# Tuning a nanobody against a DUF1858 protein

The target is a bacterial DUF1858 domain-containing protein, possibly just one domain of it: MEFSGDTTLKEVMENEKSKAIMEKHIPGCSNSPMLKMGYSMSLELIASLPQAGISAETYQAILDDLSKL

The starting nanobody, numbered sequentially along its chain: QVQLVESGGGLVQAGGSLRLACIASGRTFGVRFMAWFRQAPGKEREFVAAIKWSTGRTYYGESVKGRFTISRDNAKNTVYLQMNRLKPEDTAVYFCAALERPGFRSGGEGPAVFWGQGTQVTVSS

Folding the sequences together gives this model.
């Protein structure tokens, strides 16, 4: 599966390799109620919401790691 | 600055349909997504649907998937929400939102969200 900012959080968390990348950058994200709320959103959409609290640097680091899969 | 004006809300019977519109004006070149959120009394604002401006790709909240359709008309800078098979649980103020791409604003508060005034949707049983 090819990952990008258009990939939904659901798709990312359903793959063990990409899920591990998410846990690396956002520890505990697998059990976060806030992450469940954004499950159907793309990664870029989530990163566009101030409430998510994801810096542009963290978002880019996630994308960079995902691109290596 | 982005200004958003919603229209199309109203009172409708359960099972009915409504079509909301949101007209965007002003400086939009940093905006990556247009979205609809809703807020029922006493509840947090809930994601309903979003469309990526450049590609038209759509995303839907689980509670509305299969019943609502978000679309755009680029020539009119307008985003629509077609709401079918409405339920009393869909009763809320619906807000149009314009979301800037991550990293668009340097320093300060992170990406901005621009909100419309909201339009009331009331679904009677």

All structures and effects on binding here are a model's educated guesses, not measurements.

## 1. Arg57 to Pro

With Arg57 to Pro in CDR2, how does the binder compare with the running best, our starting design?

Prediction: It binds comparably. Arg57 rests against the target's Asp6 and hydrogen-bonds to its backbone. Proline makes no lasting contact, so those interactions appear dispensable.

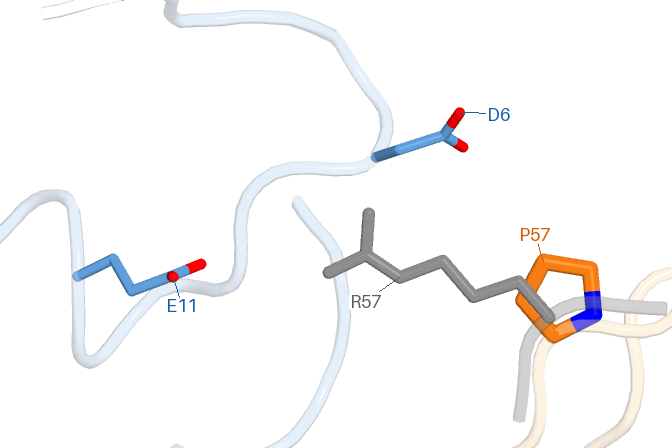
Arg57 to Pro near target Asp6 and Glu11, with the old side chain gray, the new one orange and target residues blue. In every panel, a dashed line is a polar contact in that particular model; the text goes by what most predictions agree on, which may be fewer bonds.

## 2. Arg57 to Thr

Would you keep or drop Arg57 to Thr?

Prediction: Either way; binding doesn't shift. Short, polar threonine also lets go of the target's Asp6 at no evident cost. Arg57 stays for now.

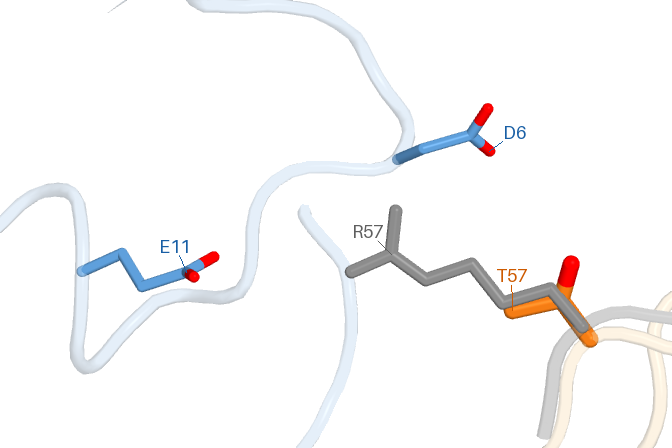
Arg57 to Thr near target Asp6 and Glu11.

## 3. Tyr59 to Ala

Is Tyr59 to Ala, in CDR2, an improvement on the running best?

Prediction: No, roughly equal. The tyrosine hydrogen-bonds to the target's Asp6 backbone and lies against Thr8 and Ser42, while alanine only grazes Met41 and Leu45. Some CDR3 contacts fade too, leaving the tolerance unexplained. Tyr59 stays.

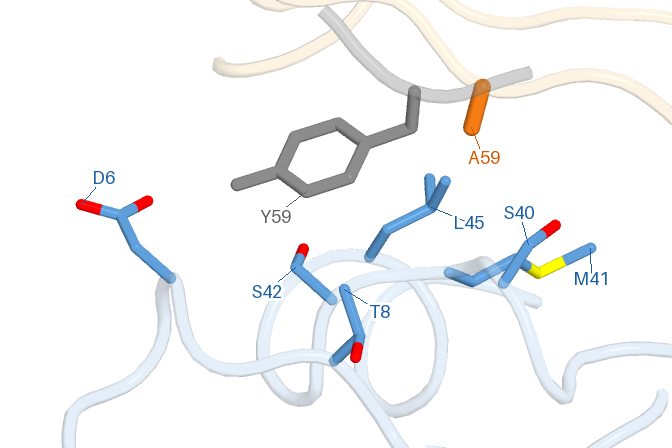
Tyr59 to Ala among target Asp6, Thr8, Ser40, Met41, Ser42 and Leu45.

## 4. Tyr59 to Arg, Arg101 to Leu, Pro111 to His

Does combining Tyr59 to Arg with CDR3's Arg101 to Leu and Pro111 to His do anything to binding?

Prediction: Yes, it weakens it. Arg59 preserves the contacts with target Asp6 and Thr8 but not Ser42, and Leu101 leans on Glu44, which Arg101 only brushed. His111 gives up proline's contact with Ser48, and the binder's Arg57 and Pro102 also lose interactions. No single substitution can be blamed.

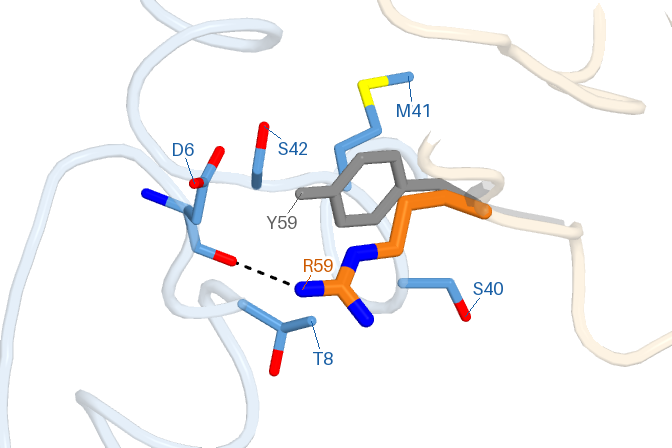
Tyr59 to Arg among target Asp6, Thr8, Ser40, Met41 and Ser42.

## 5. Arg32 to Ser

Is Arg32 to Ser, in CDR1, a help, a hindrance or neither?

Prediction: Neither, really. Arg32 packs against the target's Glu44 and forms a salt bridge with it; serine just skims Glu44 and Ser48. Perhaps the binder's Lys52, which also pairs with Glu44, is enough. Arg32 stays.

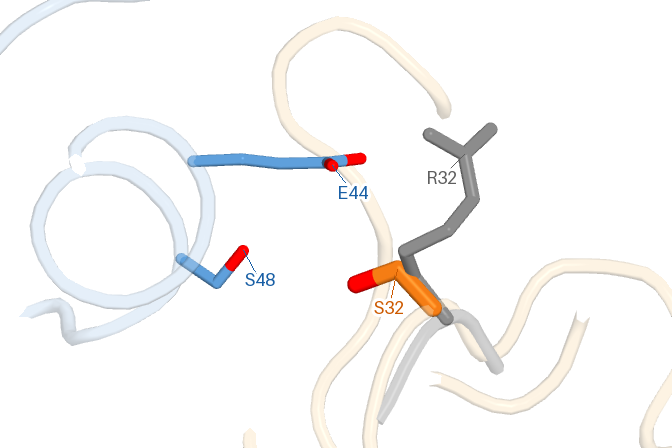
Arg32 to Ser near target Glu44 and Ser48.

## 6. Phe33 to Leu, Arg57 to Thr, Pro111 to Phe

After Phe33 to Leu in CDR1, Arg57 to Thr and Pro111 to Phe, how does the binder compare?

Prediction: It binds far worse, and the model cannot place it reliably. Thr57 was harmless alone, so suspicion falls on losing Phe33's ring against target Glu44 and Leu45, adding bulk beside Ser48, or both.

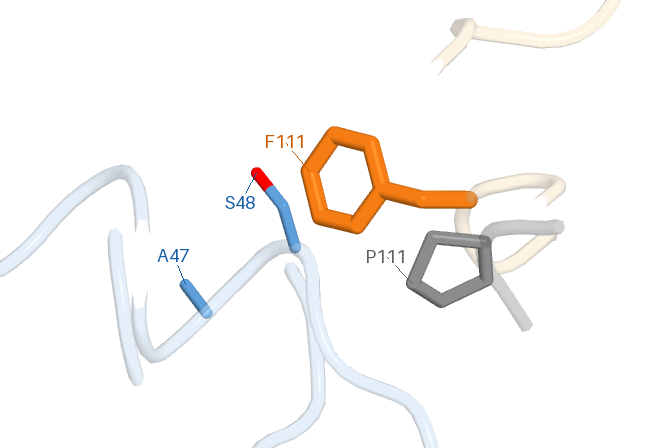
Pro111 to Phe, overlaid on the earlier design's pose, near target Ala47 and Ser48.

## 7. Lys52 to Tyr, Tyr59 to His, Pro111 to Tyr

Would you keep or drop a variant with CDR2's Lys52 to Tyr, plus Tyr59 to His and Pro111 to Tyr?

Prediction: Drop it; binding suffers badly, and no trustworthy pose emerges. Neutral tyrosine cannot reproduce Lys52's salt bridges to target Asp6 and Glu44. That is a plausible cause, but the other substitutions may share the blame.

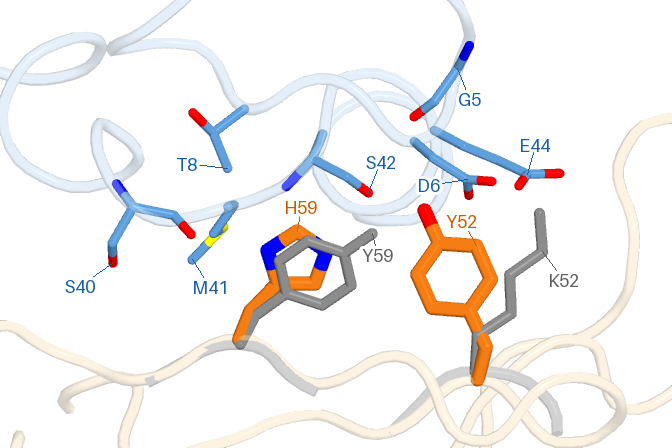
Tyr59 to His and Lys52 to Tyr, overlaid on the earlier design's pose, near target Asp6, Thr8, Ser42 and Glu44.

## 8. Arg32 to Tyr

Does Arg32 to Tyr improve on the running best?

Prediction: No, a step backward. Tyrosine still touches the target's Glu44 and adds a hydrogen bond to Ser48, but the salt bridge goes. Serine shed that charge harmlessly, so ring bulk is the likelier problem, especially as the binder's Pro102 loses contact with Glu44.

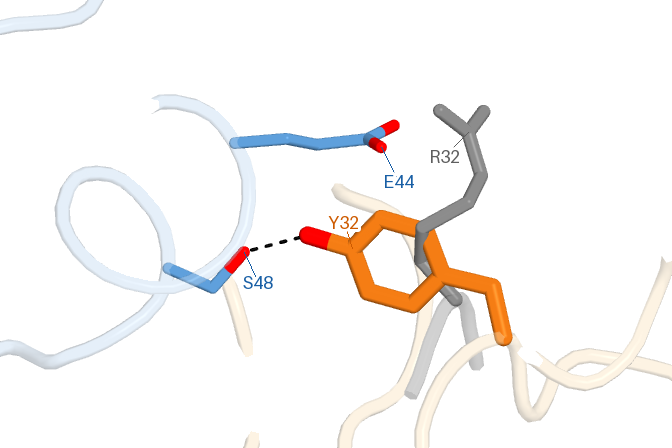
Arg32 to Tyr near target Glu44 and Ser48.

## 9. Glu100 to Arg

Does Glu100 to Arg, in CDR3, affect binding at all?

Prediction: Not really, it's neutral. Glu100 hydrogen-bonds to the target's Ser48 through its backbone, so its charge may matter little. Arginine only brushes Ser48, while the binder's Phe37, Phe47 and Tyr59 reshuffle their contacts. Glu100 stays.

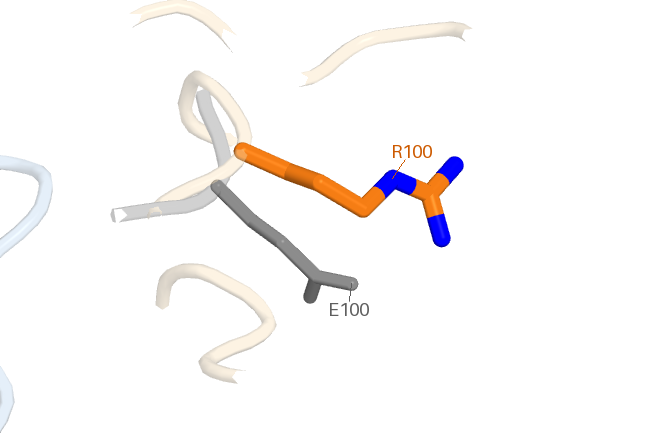
Glu100 to Arg, with no target residue near enough to draw.

## 10. Arg57 to Lys

What is the verdict on Arg57 to Lys?

Prediction: A help, and the new running best. Lysine still rests on the target's Asp6, though the hydrogen bond disappears. A slimmer positive side chain may suit this acidic spot, but the contacts alone don't explain the gain.

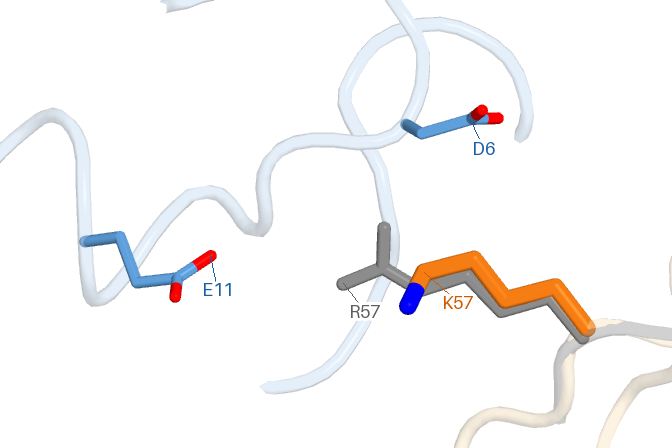
Arg57 to Lys near target Asp6 and Glu11.

## 11. Ala50 to Leu

Following Ala50 to Leu in CDR2, how does the binder compare with the running best?

Prediction: It binds far worse, with no dependable pose. Alanine's methyl group sits against the target's Leu45. Leucine is suitably hydrophobic, but there is probably no room for it.

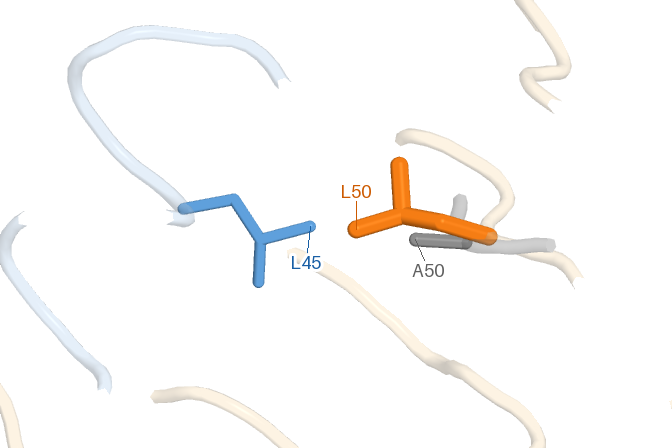
Ala50 to Leu beside target Leu45.

## 12. Phe104 to Tyr

Would you keep or drop Phe104 to Tyr, in CDR3?

Prediction: Keep it; binding improves, making this the running best. Neither residue holds a steady contact with the target at this stage, so the added hydroxyl's benefit has no visible explanation.

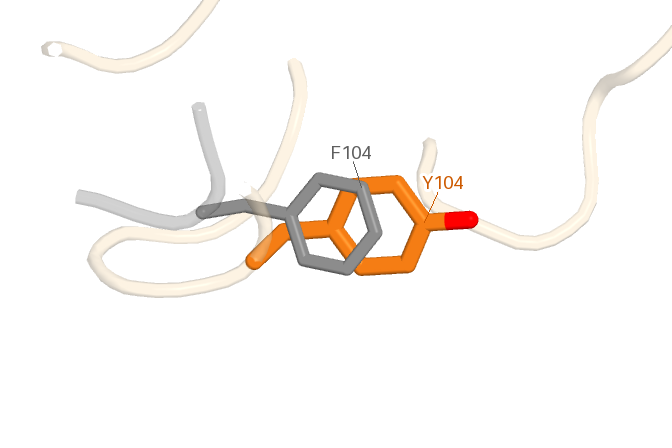
Phe104 to Tyr, with no target residue near enough to draw.

## 13. Phe29 to Ser, Leu99 to Phe, Ser106 to Gly

Is Phe29 to Ser in CDR1, together with Leu99 to Phe and Ser106 to Gly in CDR3, an improvement?

Prediction: Yes, and all three carry forward. Leu99 touched target Ser48 and Leu49; the broader phenylalanine also reaches Leu45. Positions 29 and 106 stay clear of the target before and after.

Elsewhere, the binder's Gly103 gains a backbone-to-backbone hydrogen bond with target Ala47, and Tyr104 settles on Pro50, hydrogen-bonding to its backbone. The binder's Arg32 and Ala50 lose packing, and Glu100 its hydrogen bond. The ring may fill a hydrophobic patch while glycine lets the loop bend, but neither is tested alone.

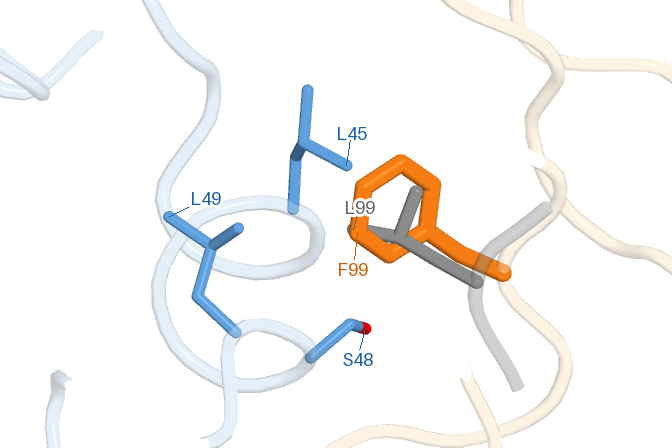
Leu99 to Phe beside target Leu45, Ser48 and Leu49.

## 14. Tyr59 to Thr

Does Tyr59 to Thr do anything to binding?

Prediction: Yes, it weakens it sharply. Threonine loses the hydrogen bond to target Asp6 and only skims Thr8 and Ser40. The binder's Pro102 and Gly103 also release target Ala47. Alanine was tolerated in step 3, so either the newer design depends more on tyrosine or threonine's branched shape fits poorly.

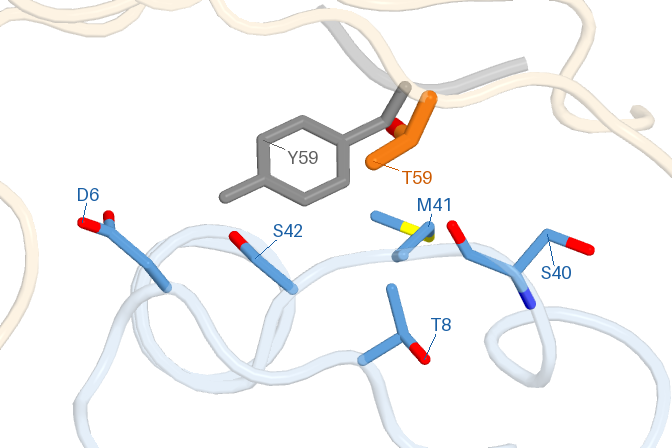
Tyr59 to Thr among target Asp6, Thr8, Ser40, Met41 and Ser42.

## 15. Ala50 to Asp, Phe99 to Met, Gly103 to Leu

Taken together, do Ala50 to Asp, Phe99 to Met and Gly103 to Leu help or hinder?

Prediction: They hinder greatly, leaving no credible pose. Aspartate brings charge near the target's Leu45, methionine replaces the ring covering Leu45 and Leu49, and leucine may restrict the backbone that bonds to Ala47. Any could be responsible.

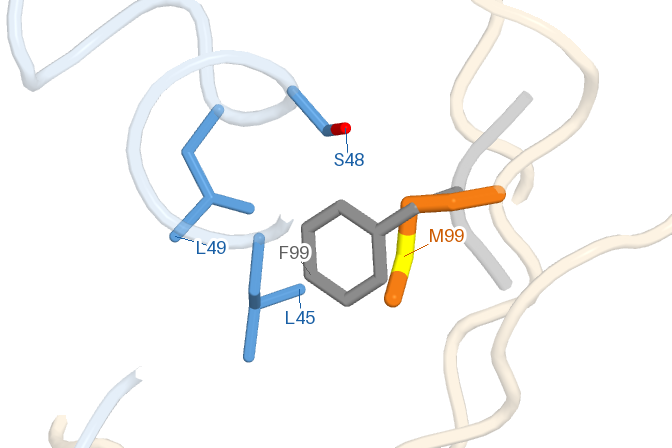
Phe99 to Met beside target Leu45, Ser48 and Leu49.

## 16. Pro102 to Leu

With Pro102 to Leu in CDR3, how does the binder compare with the running best?

Prediction: It binds worse. Leucine keeps proline's contacts with the target's Ala47 and Tyr59 but loses Glu44. The binder's Gly103 and Tyr104 come away from target Ala47 and Pro50, suggesting that proline's rigidity holds the loop in place.

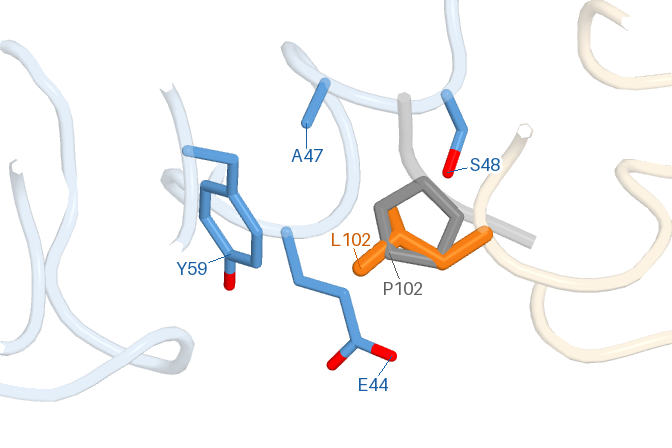
Pro102 to Leu among the target's Glu44, Ala47, Ser48 and Tyr59.

## What this target wants

The best design comes from step 13 and is predicted to bind far better than the start. It carries Phe29 to Ser, Arg57 to Lys, Leu99 to Phe, Phe104 to Tyr and Ser106 to Gly.

Final sequence: QVQLVESGGGLVQAGGSLRLACIASGRTSGVRFMAWFRQAPGKEREFVAAIKWSTGKTYYGESVKGRFTISRDNAKNTVYLQMNRLKPEDTAVYFCAAFERPGYRGGGEGPAVFWGQGTQVTVSS

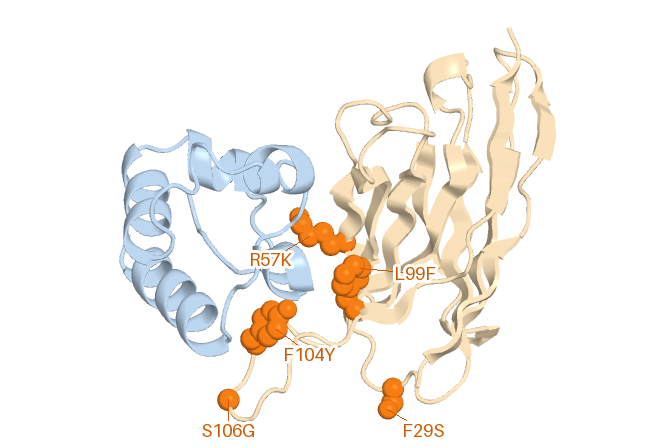
The final complex, with the target pale blue, the binder pale orange and changed side chains as orange spheres.

The predictions favor aromatic cover for the target's Met41, Leu45 and Leu49, supplied by the binder's Phe33, Phe37, Phe47 and Phe99, with a small alanine at 50. Facing the target's acidic Asp6 and Glu44, they favor lysines at 52 and 57, with Tyr59 alongside. Lys52 and Phe33 are never changed alone, so their importance is inferred.

In CDR3, they favor rigid Pro102 and Gly103 against target Ala47, and Tyr104, which in the final model lies along Pro50 and Gly53 and forms backbone hydrogen bonds with Ile54 and Ala56.

They argue against bulk at binder position 50, tyrosine at 32, threonine at 59 and leucine at 102. Larger rings in place of Pro111 are also suspect, though they appear only alongside other substitutions.